Refining an antibody against a DUF4440 protein

The target is a DUF4440 domain-containing protein from Exiguobacterium, and the sequence used may cover just one domain. The binder is an antibody Fv, made of a heavy and a light variable domain. Nothing here is tested at the bench: all structures and all effects on binding come from a model.

Target sequence: METINLKQLSDERAALQVKGDLDAMRGIMHDEFRYVDSSGRQFDKETFLDQFVDPASVQWITQETVTFDETVAGEIALVQLLLEERFILGTNAYEGRFWVLHVYVKQEDTWLWQGGQSTMIHEV

Starting antibody: VH: QVQLVQSGAEVKKPGASVKVSCKASGYTFTIYLTHWVRQAPGQGLEWIGEFRLKRGEANYNEKFKSKATMTVDTSTNTAYMELSSLRSEDTAVYYCASVDFSGSGHFRLYWGQGTLVTVSS VL: DIQMTQSPSSLSASVGDRVTITCSASSSDITNYWYQQKPGKAPKLLIYDASNLQSGVPSRFSGSGSGTDYTFTISSLQPEDIATYYCQQSNDETATFGQGTKVEIK

This is the structural model for those sequences.
Amino acid sequence: METINLKQLSDERAALQVKGDLDAMRGIMHDEFRYVDSSGRQFDKETFLDQFVDPASVQWITQETVTFDETVAGEIALVQLLLEERFILGTNAYEGRFWVLHVYVKQEDTWLWQGGQSTMIHEV
Amino acid sequence: QVQLVQSGAEVKKPGASVKVSCKASGYTFTIYLTHWVRQAPGQGLEWIGEFRLKRGEANYNEKFKSKATMTVDTSTNTAYMELSSLRSEDTAVYYCASVDFSGSGHFRLYWGQGTLVTVSS
Amino acid sequence: DIQMTQSPSSLSASVGDRVTITCSASSSDITNYWYQQKPGKAPKLLIYDASNLQSGVPSRFSGSGSGTDYTFTISSLQPEDIATYYCQQSNDETATFGQGTKVEIK
């Protein structure tokens, strides 16, 4: 039985995003990747890479996983994260906690990031 | 606590240059994003541009590209804006604003106290 | 460049009144901010990304809108809310402030 550490993969995904490593990030993303950001905007693989990974578009400061919960159902995994994120997008700065649901799919022997959605948590 | 302290008021002749400083207090503070904004007497706010530390470059309002030069000295935690070829219409209070990511939850946007630049002949 | 219209330019209201200020942009691909400025002071950020309340800002302040049209509301005006309010719209490359709205107590 082959076991993958989805926590490790999720941490690697975060590190690649902070580094802005387009080629490595593309390699862990499914070709039919879909994402919805905290503002309700929708992205495919290339538009997500352009907006949220490419250093020309976004300046990631930190992305820290505070909580990690996974559910694996055969070749599909749901990963719920509480992320603390600090980044600059365009002329706007963001920092806060985000509830994030990510989907991973197993393709042969490799898990790929299929997509997800982020929701910003307001400070009270 | 982050505080932004700007250099003092300046009086300049037309054609001169001025360099406004904006020093961040807090020895762990890193100026990741600094905005510069001006306000002419009795008028509204006008965005001049921003310095993006991790890109190492400024992004200017087109109106100010040939007039403003923005830099950051990380060793002193100080942002600078130099204005060249001053004219009387450049008379304004100039503000810096910087994002602080050191707290939890939401970022905080801190403003300097403003620097009055008066251009008169 | 983003063209902006903020309305009204001034208003006068009683303590406890609901106050509404609007901001319209020439482009729909923007992010909206609201600032409060008192005389002789630097601006203070109240609302970011259209509807998000900045830490420490009273809940009587709110923002809403999308596309080109944004609204800032004070649900119950207080004496300390006397100030000039500015919207700001921004995108990837530029930011523009509205002309400002001076709010006074009757």

Numbering runs sequentially along each chain rather than following an antibody scheme. Antibody residues are marked heavy or light, and all others belong to the target.

The site spans strands bearing Gln59, Trp60, Ile61, Arg86, Ile88 and Asn92 through Glu95, along with loops at Pro55–Ala56 and Gly90–Thr91. Initially, heavy CDR2 lies mainly against the Gln59 region, heavy CDR3 covers Arg86 and Ala93, and the light chain meets Thr91 and Asn92. Each step alters the reference, meaning the best design so far, and is compared with it.

Step 1. Heavy R52Q + light D49E underperforms in silico. In the reference, heavy Arg52 rests against Gln59, while light Asp49 in CDR2 only grazes Tyr94. The variant cannot be placed reliably on the target, so its contacts are unknown. Glutamine is shorter than arginine and may lose that packing, but either replacement could be responsible. The starting design remains the reference.

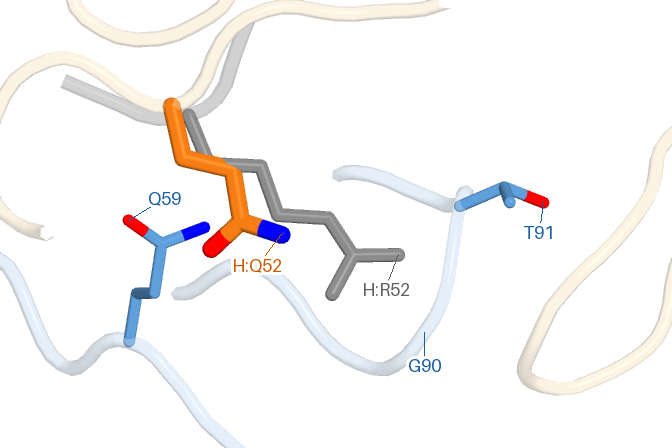
Heavy R52Q laid onto the earlier pose near Gln59, Gly90 and Thr91, with the old side chain gray, the new one orange and target residues blue. Each close-up shows one of several predicted models, with close polar atoms joined by dashes; the description keeps to bonds found in a majority of the models.

Step 2. Heavy E50A + heavy R52H is a better predicted binder. Both positions are in CDR2. Heavy His52 hydrogen-bonds to Gln59, which the arginine merely leaned on, and also lies against Gly90. Heavy Ala50 gives up the glutamate's contact with Thr91. A compact polar ring may suit Gln59, and removing an acid may avoid the cost of partly burying a charge. The pair becomes the reference.

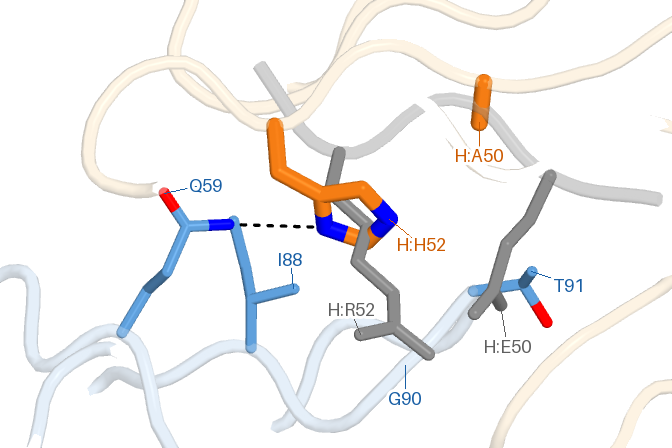
Heavy R52H and E50A with target Gln59, Ile88, Gly90 and Thr91.

Step 3. Heavy L33R + heavy F107S ranks far lower. Heavy Leu33 in CDR1 sits against Ile88 and Thr91, while heavy Phe107 in CDR3 covers Ala93 and bonds to Glu95 through its backbone. No convincing complex forms afterwards, plausibly because greasy contact surfaces give way to a charge and a small hydroxyl. Neither replacement is kept.

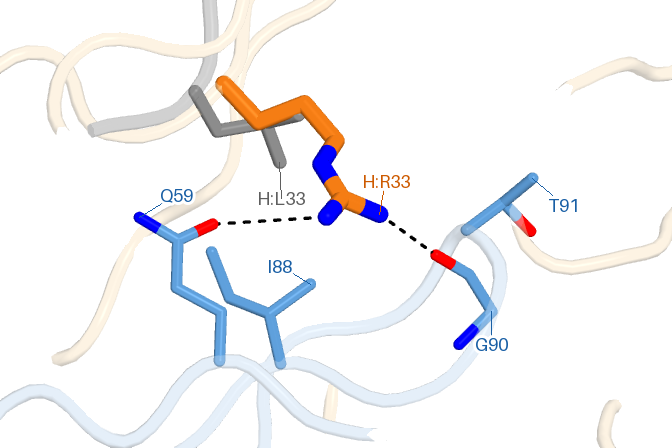
Heavy L33R beside target Gln59, Ile88, Gly90 and Thr91.

Step 4. With heavy L33E + light D92Y, the modelled interaction gets much weaker. An acid now replaces the leucine facing Ile88, and a bulky ring replaces a light CDR3 aspartate that only brushes Gly90 and Thr91. The resulting pose is too uncertain to read. Ile88 offers a charge no partner, which may explain the loss, though the tyrosine could contribute. The reference stands.

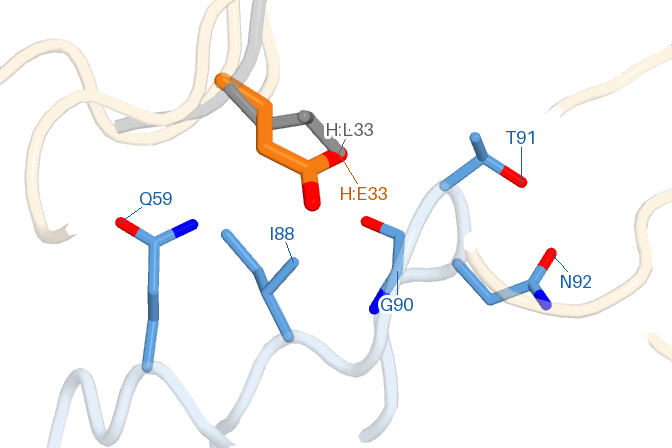
Heavy L33E, superimposed on the earlier pose, near target Ile88, Thr91 and Asn92.

Step 5. Heavy H52N + heavy H106N + light D92E is predicted to be harmless, with no real gain. Light Glu92 reaches farther than aspartate, forming a salt bridge with Arg41 and a hydrogen bond to Gln51; it also contacts Leu89 and the Thr91 backbone. Heavy Asn52 bonds to the Gly90 backbone instead of Gln59. Heavy Asn106 loses the histidine's backbone bond to Glu95, and heavy Lys54 loses its bonds to Gln59 and Trp60. Gains and losses appear to cancel, so the reference is unchanged.

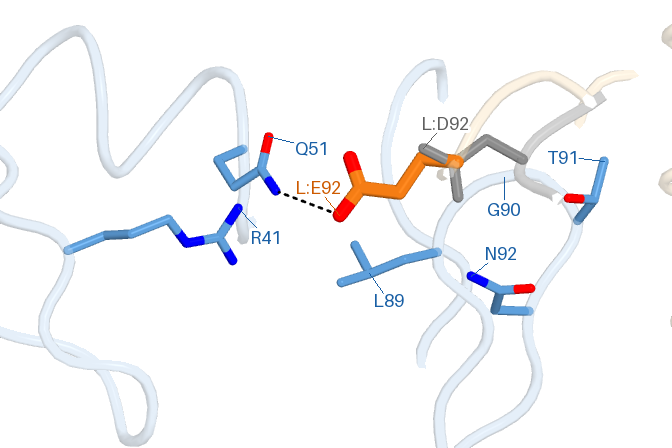
Light D92E with target Arg41, Gln51, Leu89 and Thr91.

Step 6. Heavy F101K + light E93D is predicted to be very harmful. Heavy Phe101 in CDR3 lies across Ile61, Arg86, Ile88 and Ala93, whereas light Glu93 scarcely reaches Thr91. The variant has no dependable pose. Lysine is the likelier culprit, since it brings a positive charge to a largely nonpolar patch beside an arginine. Both replacements are dropped.

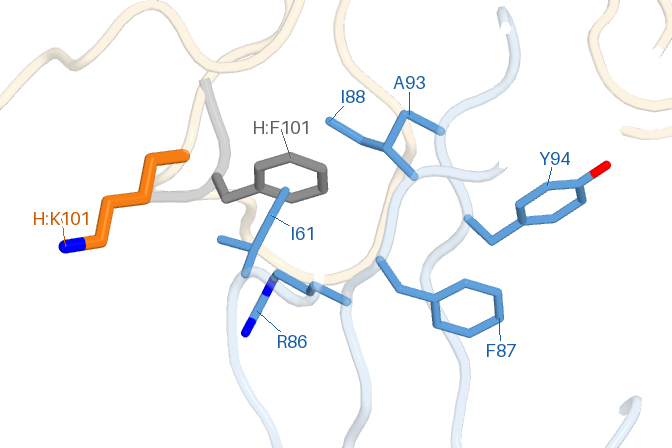
Heavy F101K among target Ile61, Arg86, Ile88 and Ala93.

Step 7. Heavy L33K + heavy H106F is a much poorer predicted binder. The leucine on Ile88 and Thr91 again becomes charged, and the model cannot settle on a placement. Heavy His106 bonds to Glu95 through its backbone, which phenylalanine could in principle also do. Suspicion therefore falls mainly on the lysine, and the reference holds.

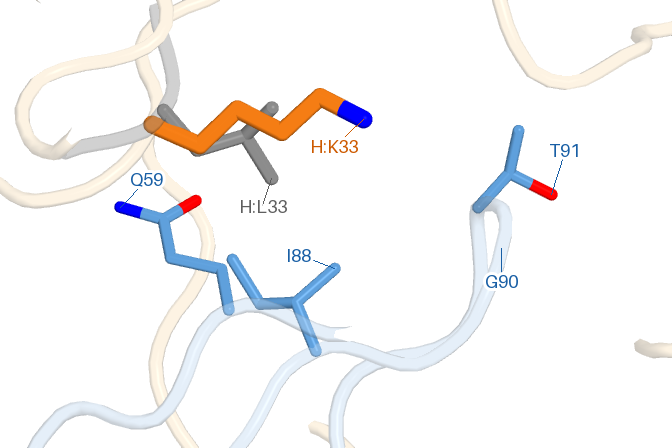
Heavy L33K near target Ile88, Gly90 and Thr91.

Step 8. Heavy V99Y + light Y33W + light S90H outperforms the reference in silico. Light Ser90 in CDR3 bonds only to Asn92, but histidine both hydrogen-bonds to and presses against Thr91 and Asn92. Light Trp33 in CDR1 exchanges the tyrosine's bond to Asn92 for packing, and heavy Tyr99 keeps the valine's contact with Ala93. Heavy His35 gains a bond to the Thr91 backbone, although heavy Lys54 loses touch with Gln59. Larger rings probably enclose this stretch more snugly, though their separate contributions are unknown. All three enter the reference.

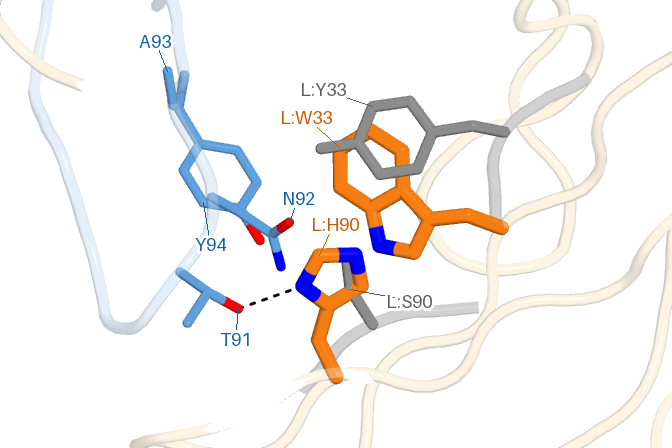
Light S90H and Y33W around target Thr91, Asn92, Ala93 and Tyr94.

Step 9. Heavy Y32H + heavy F101P + heavy F107M ranks lower. Heavy His32 still meets Ile61, and heavy Met107 retains the phenylalanine's contacts with Arg86 and Ala93 through Glu95. The clearest change is at heavy Pro101, which leaves Ile61, Ile88 and Ala93 and loses a backbone bond to Arg86. Proline is probably too short to cover this patch, and it also constrains the loop. The variant is set aside.

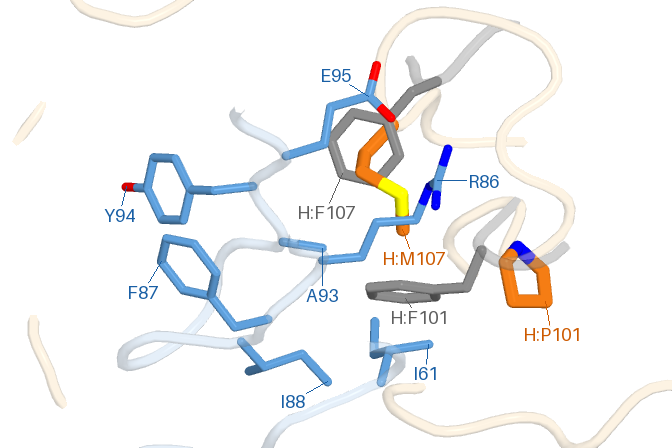
Heavy F107M and F101P with target Ile61, Arg86, Ile88 and Ala93 through Glu95.

Step 10. With heavy R55I + heavy F101L, the modelled interaction gets stronger. Heavy Leu101 covers Ile61, Arg86, Ile88 and Ala93 as phenylalanine does, though without the backbone bond to Arg86. Heavy Ile55 in CDR2 stays on the target's Pro55 but releases Gln59, which heavy Lys54 now touches again. Aliphatic side chains may fit these nonpolar surfaces well, but the contacts alone do not explain the gain. This design becomes the reference.

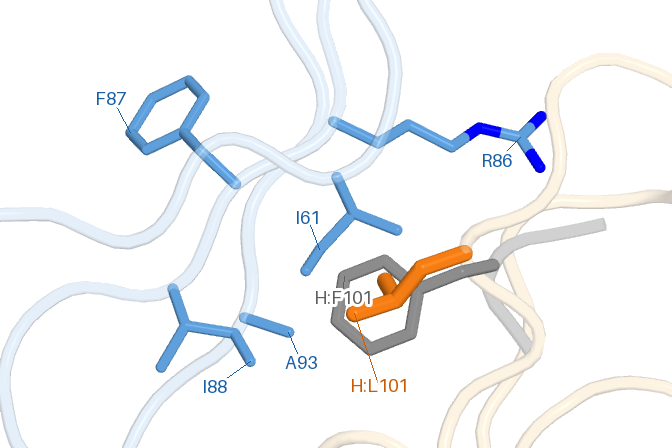
Heavy F101L against target Ile61, Arg86, Ile88 and Ala93.

Step 11. Heavy K54D + heavy G105D + light D92S underperforms badly in silico. Heavy Lys54 donates hydrogen bonds to the backbones of Val18 and Trp60; aspartate cannot do this and keeps only the Gln59 contact. Heavy Asp105 loses the glycine's backbone bond to Arg86, and heavy Asp100 and Leu101 lose contacts with that arginine, although the leucine gains a backbone bond. Light Ser92 stays peripheral. The two new acids seem the likely cause, and nothing is retained.

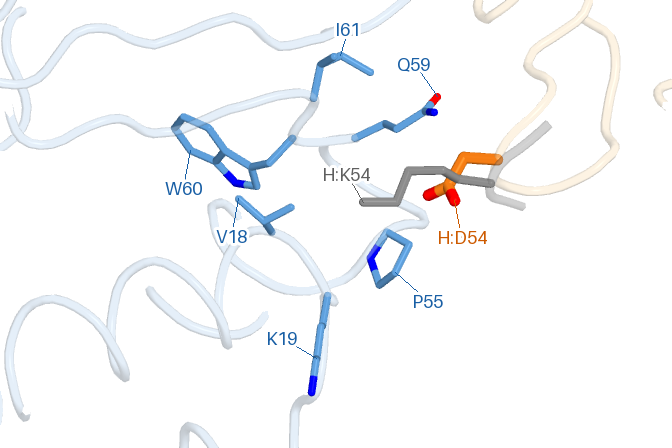
Heavy K54D near target Val18, Gln59 and Trp60.

Step 12. Heavy L33G + heavy F107L is a far poorer predicted binder. Glycine removes the side chain that now rests on Ile88 and Asn92, while leucine replaces the flat ring spread over Arg86 and Ala93 through Glu95. No trustworthy pose emerges. Lost packing at either position could account for this, and the reference stays.

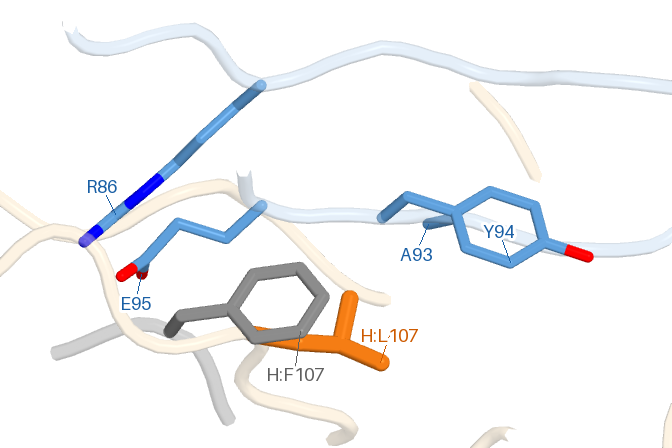
Heavy F107L, overlaid on the earlier pose, with target Arg86, Ala93, Tyr94 and Glu95.

Step 13. Heavy L101F + heavy F107Y is predicted to be harmful. The restored heavy Phe101 touches the same residues as leucine and regains its backbone bond to Arg86. Heavy Tyr107, however, keeps only Ala93, and light Asp49 comes away from Tyr94. The added hydroxyl may displace the ring, or undoing the earlier leucine may carry the cost. The pair is not adopted.

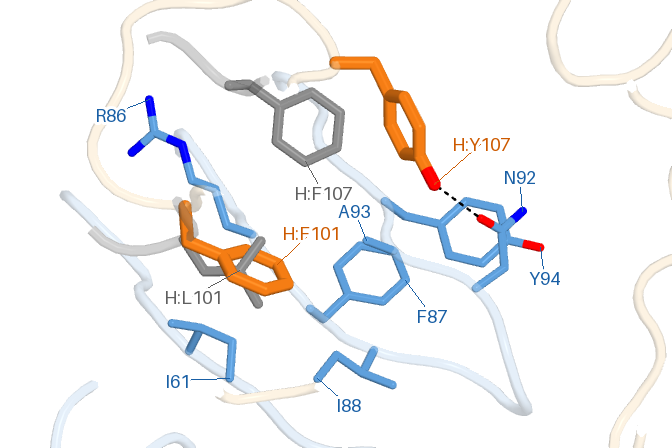
Heavy L101F and F107Y with target Ile61, Arg86, Ile88, Ala93 and Tyr94.

Step 14. Heavy L33G + heavy N59L + light E93N ranks far below the reference. Heavy Leu33 again loses its side chain, heavy Asn59 is replaced where it lies against Thr91, and light Glu93 is altered at the fringe of the same threonine. The variant's placement is unresolved. Glycine at heavy 33 is shared with step 12, which suggests that a gap over Ile88 is costly. The reference is kept.

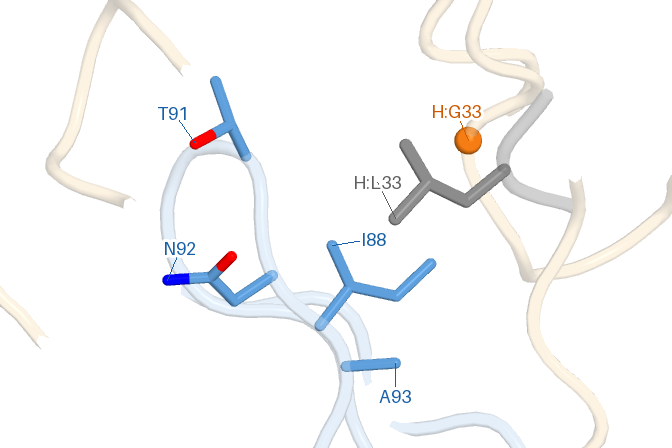
Heavy L33G, placed on the earlier pose, beside target Ile88, Thr91 and Asn92.

Step 15. Heavy Y99D + heavy F107D makes the modelled interaction much weaker. Heavy Asp99 still touches Ala93, but heavy Asp107 holds none of the phenylalanine's contacts, and heavy Asp100 and Leu101 slip off Arg86. Short acids probably cannot replace the rings' broad surfaces, and nearby Glu95 may repel them. Both are discarded.

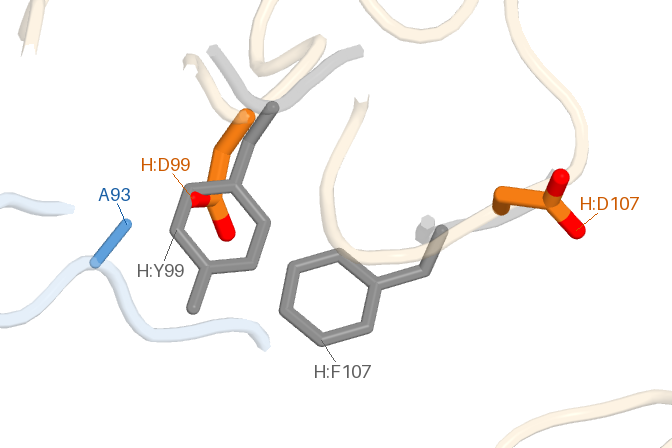
Heavy F107D and Y99D near target Ala93, with the old binder laid onto the new pose.

Step 16. Heavy S102N + heavy H106K ranks level with the reference. Heavy Ser102 skims Thr62 and Arg86, and the asparagine skims Ile61 and Thr62. At heavy 106, histidine and lysine alike hardly reach Arg86. These CDR3 side chains seem too peripheral for such polar exchanges to matter, and the reference remains.

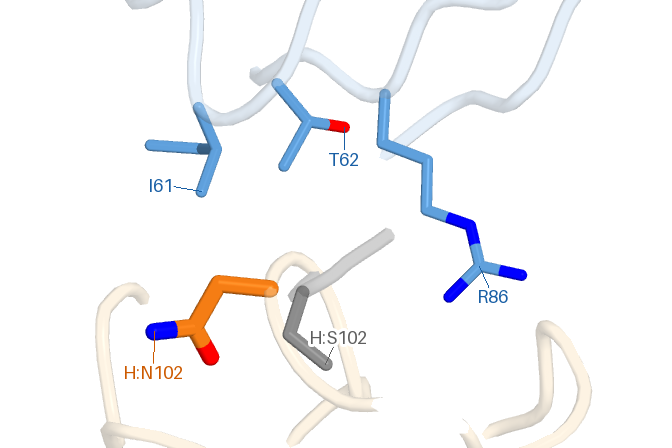
Heavy S102N near target Ile61, Thr62 and Arg86.

Step 17. Heavy L33Q + heavy Y99M is a poorer predicted binder. Heavy Gln33 stays on Ile88, trades Asn92 for Thr91 and bonds to the Gly90 backbone, while heavy Met99 still meets Ala93. Yet heavy Asn59 leaves Thr91, and heavy Asp100 and Leu101 part from Arg86. A neutral side chain of roughly leucine's size apparently preserves the pose, but the new bond does not seem to offset these losses. Neither replacement is carried forward.

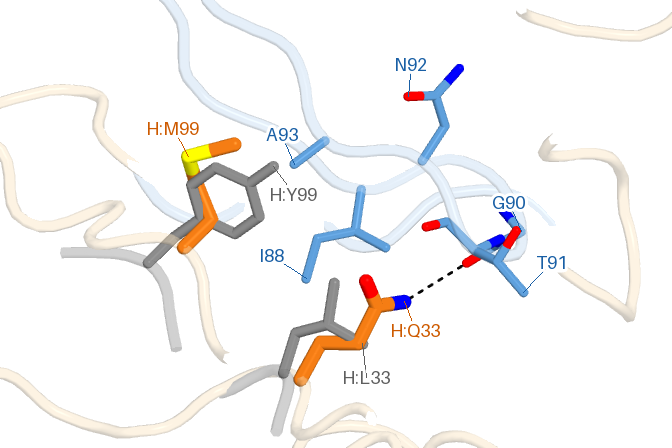
Heavy L33Q and Y99M with target Ile88, Gly90, Thr91, Asn92 and Ala93.

The best design overall is the one from step 10, carrying heavy E50A + R52H + R55I + V99Y + F101L and light Y33W + S90H. It ranks far above the start, and its interface is predicted with confidence.

Final antibody: VH: QVQLVQSGAEVKKPGASVKVSCKASGYTFTIYLTHWVRQAPGQGLEWIGAFHLKIGEANYNEKFKSKATMTVDTSTNTAYMELSSLRSEDTAVYYCASYDLSGSGHFRLYWGQGTLVTVSS VL: DIQMTQSPSSLSASVGDRVTITCSASSSDITNWWYQQKPGKAPKLLIYDASNLQSGVPSRFSGSGSGTDYTFTISSLQPEDIATYYCQQHNDETATFGQGTKVEIK

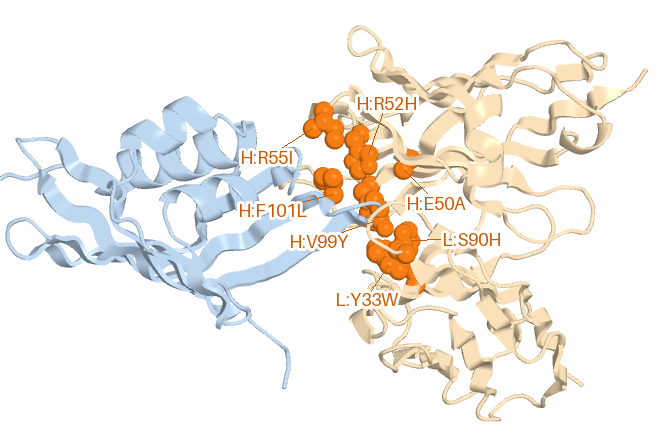
The whole final complex, with the target pale blue, the antibody pale orange and side chains that differ from the start as orange spheres.

Because the replacements come in groups, preferences at single positions are inferences. The predictions favor a nonpolar core over Ile61, Ile88 and Ala93: leucine at heavy 33 and 101, tyrosine at heavy 99, and phenylalanine at heavy 107 reaching across Arg86, Tyr94 and Glu95. Around Thr91 and Asn92 they favor rings that pack or hydrogen-bond, namely light His90 and Trp33, supported by heavy His35. In heavy CDR2 they favor a small residue at 50, histidine at 52 for Gln59, lysine at 54 for the Val18 and Trp60 backbones, and isoleucine at 55 against the target's Pro55.

Heavy 102 and 106 appear to accept polar alternatives. The predictions argue against charges at heavy 33, 99, 101 and 107, glycine at heavy 33, proline at heavy 101, and acids at heavy 54 and 105. Even conservative changes at heavy 107 appear only in lower-ranked designs, and a new hydrogen bond or salt bridge brings no predicted advantage by default when established contacts are lost along the way.